# A nanobody against ubiquitinyl hydrolase 1, mutation by mutation

The starting design is a 118-residue nanobody that lays its CDR loops and one framework face against an acidic, loop-rich surface of ubiquitinyl hydrolase 1 from Eptatretus burgeri. All structures and outcomes here are computed predictions, untested by experiment.

The target, possibly a single domain: MLQEITLYPDKHGCVHDLLEECKKTVTLSENGSGKLRLLEIVSYKIIGIRQEDELLECLNSATSRTYRIEEVPLDQVEMDKDQEMLVPVAHFHKEVFGTFGIPFLLRMCQDEPFREVARRIQMMFNVPDKEFEKFKFTIVMMGRPQYIKEDEYIVDLKDFEPQPGGMVQTRPWLGLDHFNKAPKRSRYPYLEKAIKIHN

The starting binder: QVQLQESGGGLVQAGGSLRLSCAGSGRMDDIKVMAWFRQAPGKEREFVSSINFKSGKIVYRDSVKGRFTIARDNAANAVYLQMNSLKPEDTAVYYCAARENRGTLDYWGQGTQVTVSS

This is the structural model for those sequences.
């Protein structure tokens, strides 16, 4: 569930301090990890997880930035970095620059058949089979989508690694190409900014 | 170039066993993964098993785990699929595939028919 809270951390504190303050305000899952993470979001895409030792005053305050706090899923707490990767996932329809909705992080395993990845996504959002058949999946790098042959792709984590020596901020992401079912006039119940930082 | 040839398919009674082989020829040094897929009439092609030549990691589709075993042969230019406790739902054309480039299965065999009678 997405909810908006207002926190007033000391700007000289770090991300860890912000997360600990958030724990006092929200209820964590009974059997969850008990860990929170701070996501930085631009244009409906997760561009990074803020490190807990980062100073709050160093966070980008541009109005185009949204920060989201979420509980870390159990399967993402301790990952084998040689065999697993957190892959940012975003929604679009036909045009990769027209992203929408709520982006998320997905654990992907080396050599996993992609059909299993797709099924986890379907179950995560409880999408009926008939509707999900219309979804297409892409690996997006530098604004260029490469459509995945779902029945044939075996996950290769190198496909989601940033290019060496290049544009670090253009990390590949998994694109979900599907209709945005919300009418143009309706608003999503989520908020673009969850946290304000005061001097 | 890489060429893949499947063999070992046939008709077998439910509960029986078959061993499929996939022989590779050509430039096998660059192959990173070999895999088995299957396709039943009127259904989509589905993953069965894979073996990563660098790490040795093996992956199975859940429905065949414990019944099927993938392994490399001694020459490292081929793989086989030992299929035990076969069920009618395992009836399909079985395809061998190999990956050289990232993310894609670049080479496919022509397939071998497996038919499991009840």
């Amino acid at each position: 569930m997405l909810q908006e809270i207002t926190l007033y951390p000391d700007k000289h504190g770090c991300v860890h301090d912000l997360l600990e303050e958030c724990k006092k305000t929200v209820t964590l899952s009974e059997n969850g990890s008990g860990k929170l993470r701070l996501l930085e979001i631009v244009s409906y895409k997760i561009i990074g997880i803020r490190q807990e030792d980062e100073l709050l005053e160093c966070l980008n305050s541009a109005t185009s930035r949204t920060y989201r706090i979420e509980e870390v899923p159990l399967d993402q707490v301790e990952m084998d970095k040689d065999q697993e990767m957190l892959v940012p996932v975003a929604h679009f329809h036909k045009e990769v620059f027209g992203t929408f909705g709520i982006p998320f992080l997905l654990r992907m395993c080396q050599d996993e058949p992609f059909r299993e990845v797709a099924r986890r996504i379907q179950m995560m959002f409880n999408v009926p089979d008939k509707e999900f058949e219309k979804f297409k999946f892409t690996i997006v790098m530098m604004g260029r989508p490469q459509y995945i042959k779902e029945d044939e792709y075996i996950v290769d984590l190198k496909d989601f690694e940033p290019q060496p020596g290049g544009m670090v901020q253009t990390r590949p992401w998994l694109g979900l190409d599907h209709f945005n079912k919300a009418p143009k006039r309706s608003r999503y119940p989520y908020l673009e900014k969850a946290i304000k930082i005061h001097n | 170039q890489v060429q893949l040839q499947e063999s070992g398919g046939g008709l077998v009674q439910a509960g029986g066993s078959l061993r499929l082989s996939c022989a590779g020829s050509g430039r096998m040094d660059d192959i990173k993964v070999m895999a088995w897929f299957r396709q039943a009439p009127g259904k989509e092609r589905e993953f069965v098993s894979s073996i990563n030549f660098k790490s040795g990691k093996i992956v199975y589709r859940d429905s065949v785990k414990g019944r099927f075993t993938i392994a490399r042969d001694n020459a490292a230019n081929a793989v086989y699929l030992q299929m035990n406790s076969l069920k009618p739902e395992d009836t399909a054309v079985y395809y061998c595939a190999a990956r050289e480039n990232r993310g894609t299965l670049d080479y496919w065999g022509q397939g071998t028919q497996v038919t499991v009678s009840s």

Numbering runs sequentially along each chain, following no antibody scheme. In the binder's framework, F37 and F47 cover target I154, while E44 and R45 form salt bridges with target R115 and E152. From CDR2, N52 and K57 hydrogen-bond to the target around Q83, Q110 and D111. From CDR3, R99 and R102 pair with target D111 and D159.

## Trial 1: N to Y at position 52

Changing N to Y at position 52 ranks lower than the start. This CDR2 asparagine hydrogen-bonds to target D111, and a bulky ring probably cannot stand in for it. The variant has no reliable pose to confirm that.

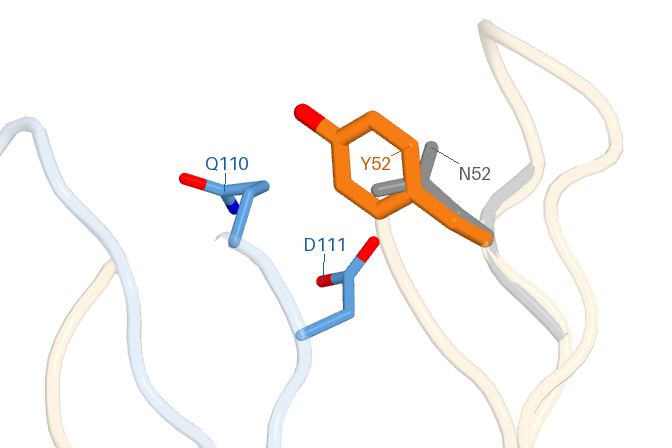
N to Y at position 52, laid onto the earlier pose, with the old side chain gray, the new one orange, and target Q110 and D111 blue. Here and below, any dashes link polar atoms that lie close in one sampled model; the text goes by what most predictions agree on, which may be fewer bonds.

## Trial 2: K to W at position 32, L to K at position 105

Together these mutations rank far lower. In the start, CDR1's K32 sits near the like-charged target K158, and CDR3's L105 rests against target E152. Removing a repulsion and offering a counter-charge sounds reasonable, but the variant cannot be placed with confidence, and neither mutation can be blamed alone.

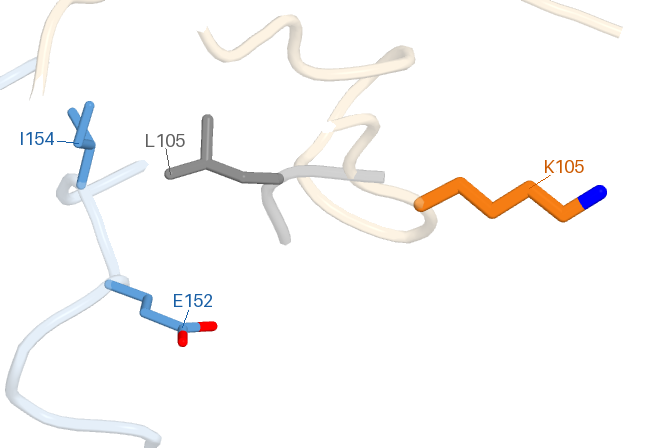
L to K at position 105, laid onto the earlier pose beside target E152 and I154.

## Trial 3: S to K at position 55

Lysine here ranks far lower, leaving the start as the incumbent. CDR2's S55 only grazes target D111. A nearby acid is evidently not enough to make lysine welcome, though the uncertain pose leaves the reason open.

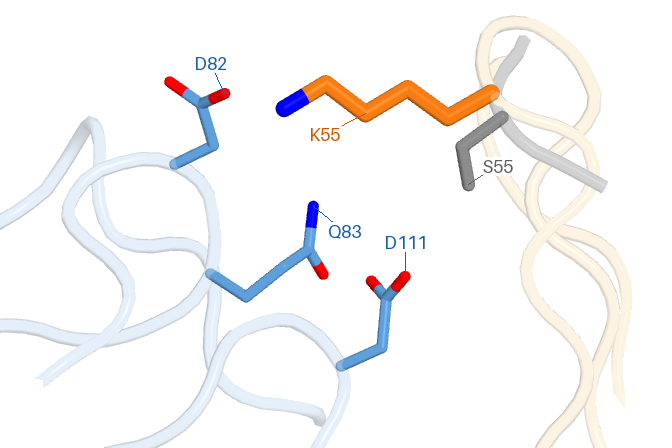
S to K at position 55, with target D82, Q83 and D111.

## Trial 4: V to L at position 33

The leucine variant ranks far higher and becomes the incumbent. Where CDR1's valine hardly reaches target D111, leucine packs against both D111 and I154. In CDR3, G103 and L105 gain main-chain hydrogen bonds to the backbone of target I154 and E152, while binder F37 and N52 give up some packing. The extra carbon plausibly fills a gap and helps CDR3 settle along the target loop.

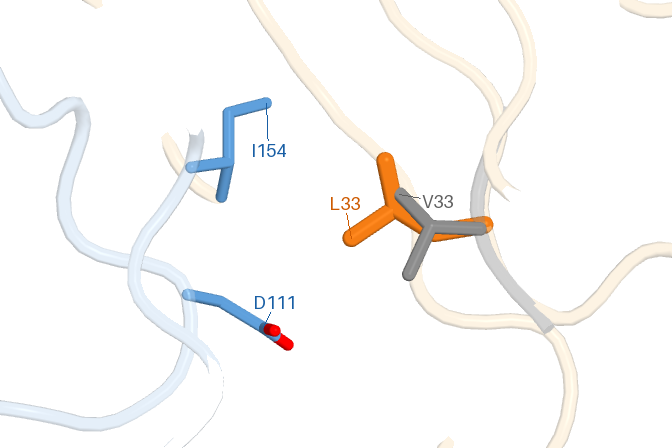
V to L at position 33, with target D111 and I154.

## Trial 5: K to I at position 57, V to I at position 59

This CDR2 pair ranks far lower. K57 hydrogen-bonds to target Q83 and the Q110 backbone, whereas isoleucine merely brushes Q83. Position 59 lies against target D111 either way, so the lost hydrogen bonds are the likelier cause, although the trial does not separate the mutations.

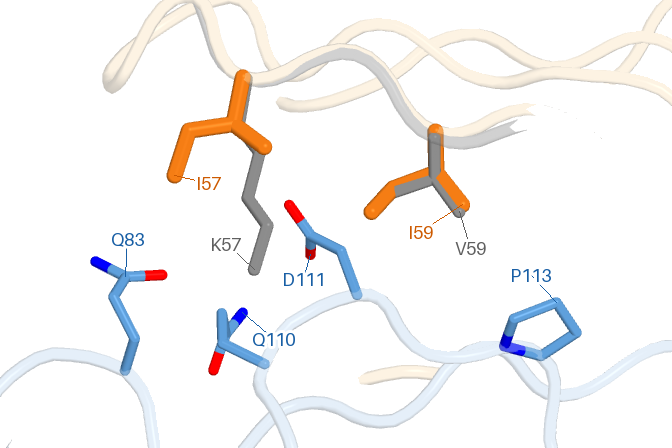
K to I at position 57 and V to I at position 59, with target Q83, Q110, D111 and P113.

## Trial 6: L to Y at position 105

With tyrosine, the design ranks far lower. The incumbent's L105 fits against target E152 and I154 while bonding to the E152 backbone. No dependable pose emerges for the variant; perhaps the ring is too large to let the main chains meet.

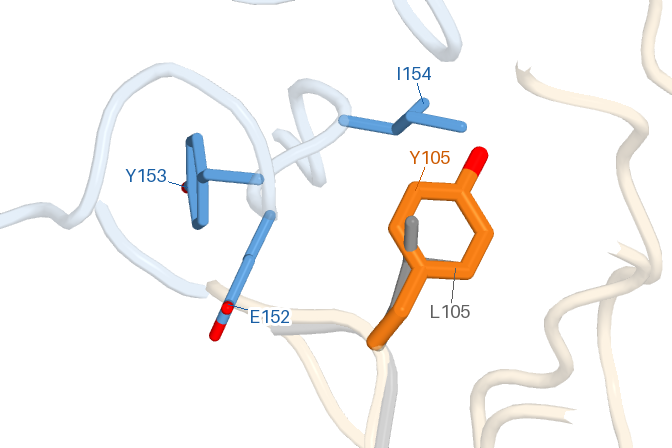
L to Y at position 105, laid onto the earlier pose beside target E152, Y153 and I154.

## Trial 7: G to S at position 103

Serine ranks lower than glycine. The backbone of binder G103 hydrogen-bonds to target D159 and the I154 main chain. Serine only skims target Y153 and D159, and the backbone bond from binder L105 to target E152 disappears too.

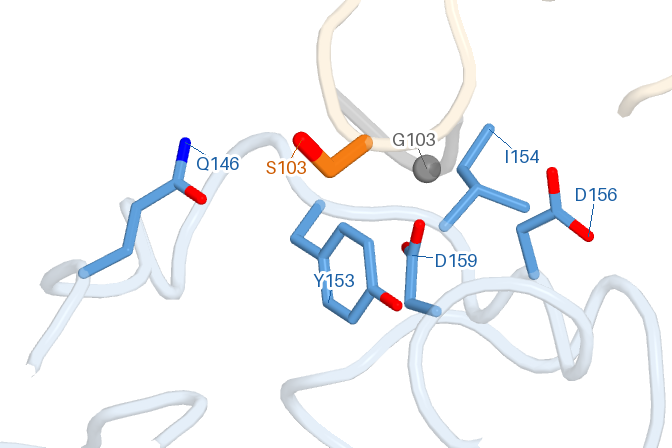
G to S at position 103, with target Y153, I154 and D159.

## Trial 8: G to R at position 103

Arginine also ranks lower, so glycine stays. The long side chain reaches target I139, Q146 and D159 and hydrogen-bonds to Q146, yet the same backbone bonds are lost. Both substitutions suggest that close main-chain pairing here depends on glycine's small size or flexibility.

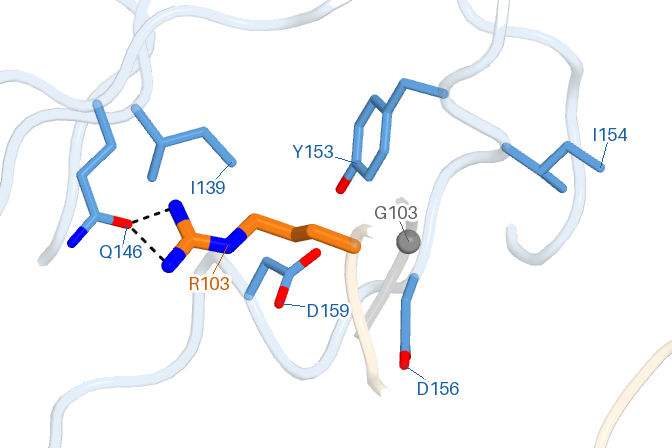
G to R at position 103, with target I139, Q146, I154 and D159.

## Trial 9: R to S at position 102, T to R at position 104

These CDR3 mutations rank higher, and both are carried forward. Position 102 surrenders its salt bridge to target D159. Position 104, previously in glancing contact, now hydrogen-bonds to the backbone of target Y147, and binder R99 adds a bond to the backbone of target V155. The gains appear to outweigh the lost charge pair, though neither mutation is tested alone.

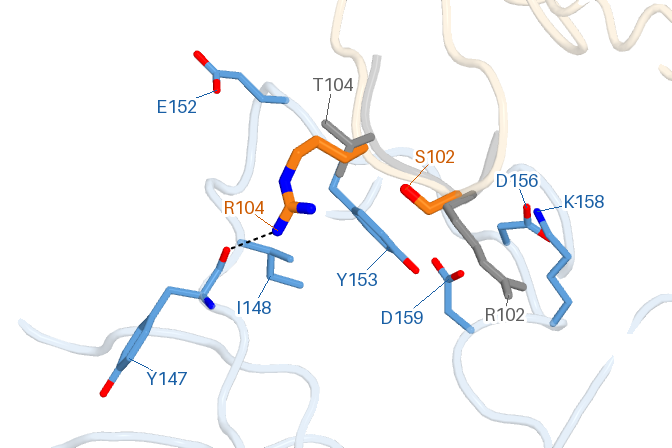
R to S at position 102 and T to R at position 104, with target Y147, Y153 and D159.

## Trial 10: S to R at position 102, R to G at position 104

The combination ranks lower. The restored arginine stays at the fringe of target D156 and D159 without remaking its salt bridge, and glycine loses the bond to target Y147. Binder G103 also lets go of the target I154 backbone, perhaps because consecutive glycines slacken the loop.

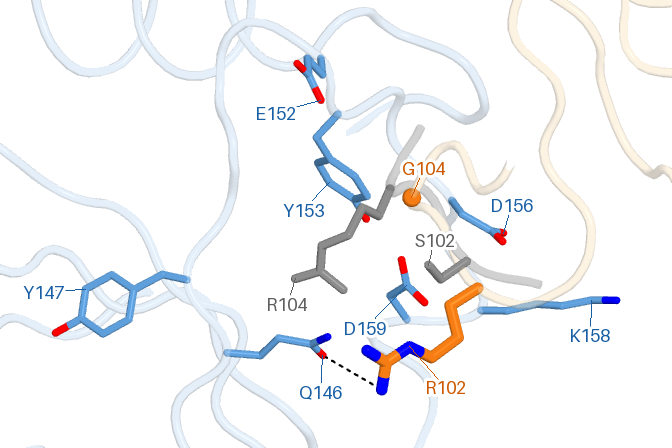
S to R at position 102 and R to G at position 104, with target Y147, D156 and D159.

## Trial 11: R to V at position 99, R to L at position 104

Replacing both arginines ranks far lower. Binder R99 bridges to target D111 and bonds to the backbone of I154 and V155; valine makes no lasting contact. Leucine trades the target Y147 bond for packing against Y153, and the backbone bonds of binder G103 and L105 vanish. R99 may well brace the whole loop, though the second mutation could contribute.

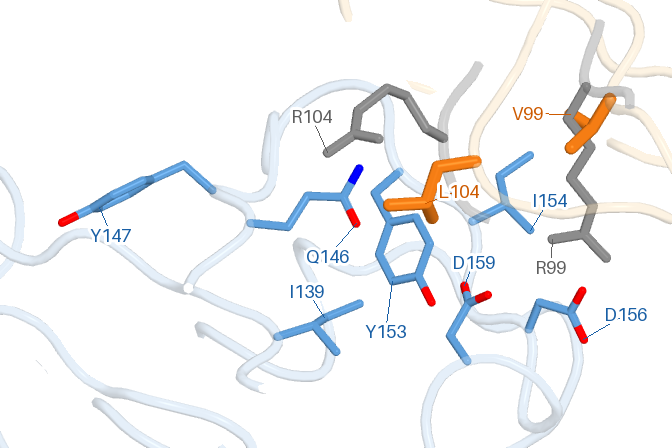
R to V at position 99 and R to L at position 104, with target Y147, Y153, I154 and D156.

## Trial 12: K to N at position 32, R to F at position 104

This pair ranks higher and gives the new incumbent. Phenylalanine forgoes the bond to target Y147 and nestles among target I139, Q146, I148 and Y153, a largely nonpolar patch suited to an aromatic ring. Position 32 goes from no steady contact to a light touch on target D156. The ring is the more visible explanation, but its effect is not isolated.

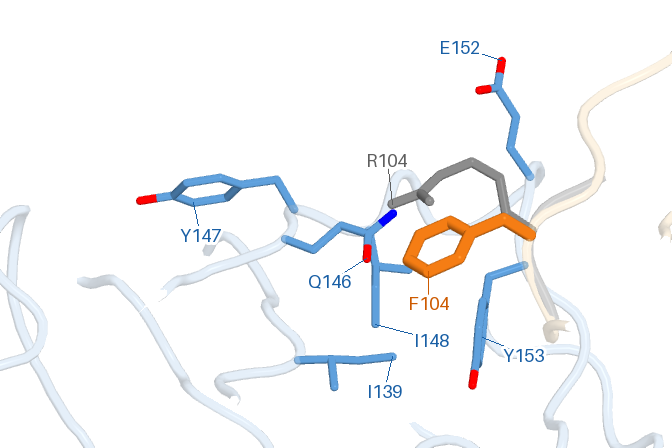
R to F at position 104, with target I139, Q146, I148 and Y153.

## Trial 13: R to Y at position 99, L to R at position 105

The double mutant ranks far lower. Tyrosine finds target I154 and the E152 backbone but cannot replace the salt bridge to D111, while R105 keeps none of leucine's contacts. The pose shifts, and framework F37 and R45 lose hold of target D151, suggesting that CDR3 helps position the framework too.

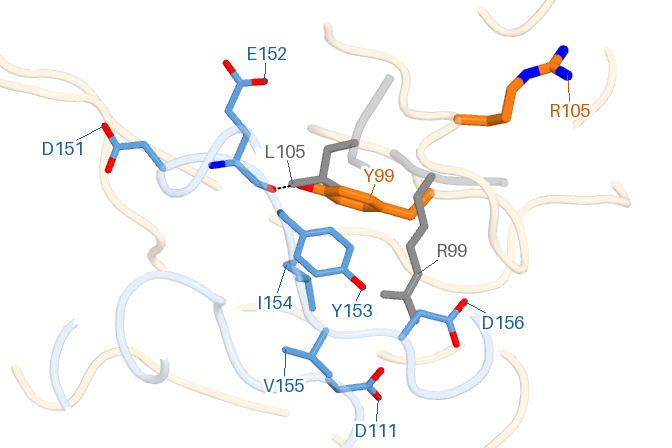
R to Y at position 99 and L to R at position 105, with target D111, D151, E152 and I154.

## Trial 14: S to E at position 102

Glutamate ranks lower. Serine sits lightly beside target D156 and D159, whereas glutamate holds no stable contact. Repulsion from those acids is a reasonable inference.

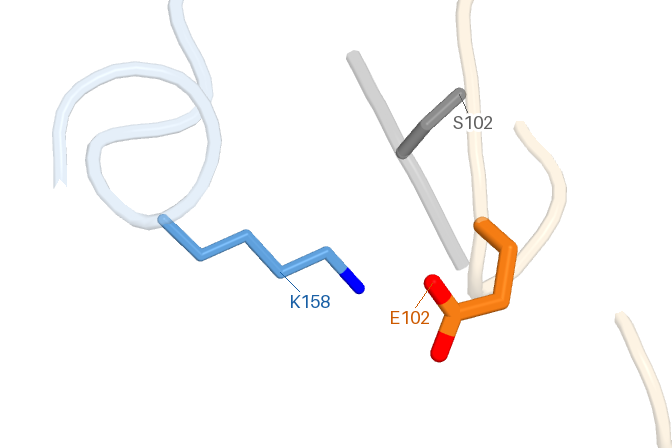
S to E at position 102 near target K158, with the old binder laid onto the new pose.

## Trial 15: K to Q at position 57, N to Y at position 101

These mutations rank lower, and the incumbent stands. Glutamine keeps the bond to the target Q110 backbone but exchanges Q83 for D111. In CDR3, position 101 only grazes target D156 and D159 with either residue. The contacts do not clearly explain the drop.

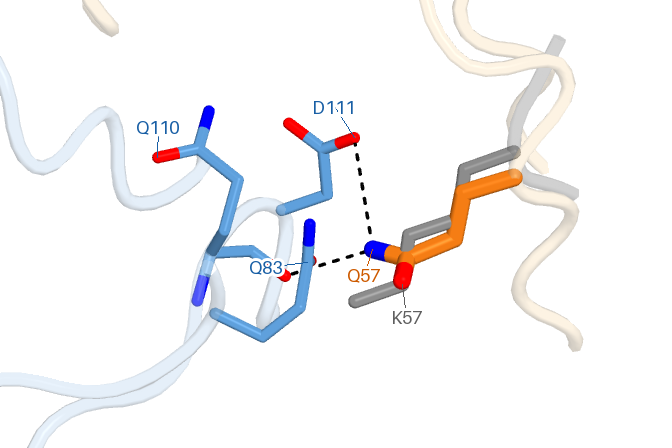
K to Q at position 57, with target Q83, Q110 and D111.

## What this target wants

The best design comes from trial 12 and carries N32, L33, S102 and F104. It ranks far higher than the start, with a confidently predicted interface.

Its sequence: QVQLQESGGGLVQAGGSLRLSCAGSGRMDDINLMAWFRQAPGKEREFVSSINFKSGKIVYRDSVKGRFTIARDNAANAVYLQMNSLKPEDTAVYYCAARENSGFLDYWGQGTQVTVSS

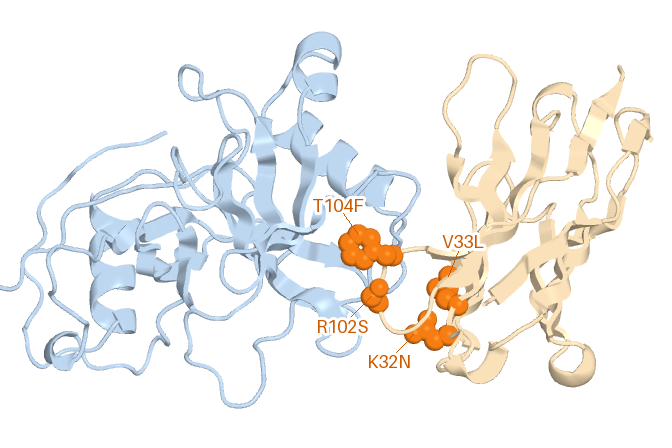
The final complex, with the target pale blue, the binder pale orange, and side chains that differ from the start as orange spheres.

The predictions favor a CDR3 that pairs backbone to backbone with target E152 and I154, using glycine at 103 and leucine at 105, with arginine at 99 reaching target D111. Leucine at 33, against target D111 and I154, is the only improvement traced to a single mutation. Phenylalanine at 104 on the nonpolar patch and a small, neutral serine at 102 are favored as parts of paired changes. Around this core, the binder's polar N52 and K57 supply hydrogen bonds, aromatic F37, F47 and W108 supply packing, and charged E44 and R45 supply salt bridges.

The predictions disfavor a side chain at 103, tyrosine at 52 or 105, lysine at 55, an acid at 102, and combinations that remove binder K57, R99 or L105. Acidic as this surface is, they favor close fit and intact backbone hydrogen bonds over simply adding positive charge.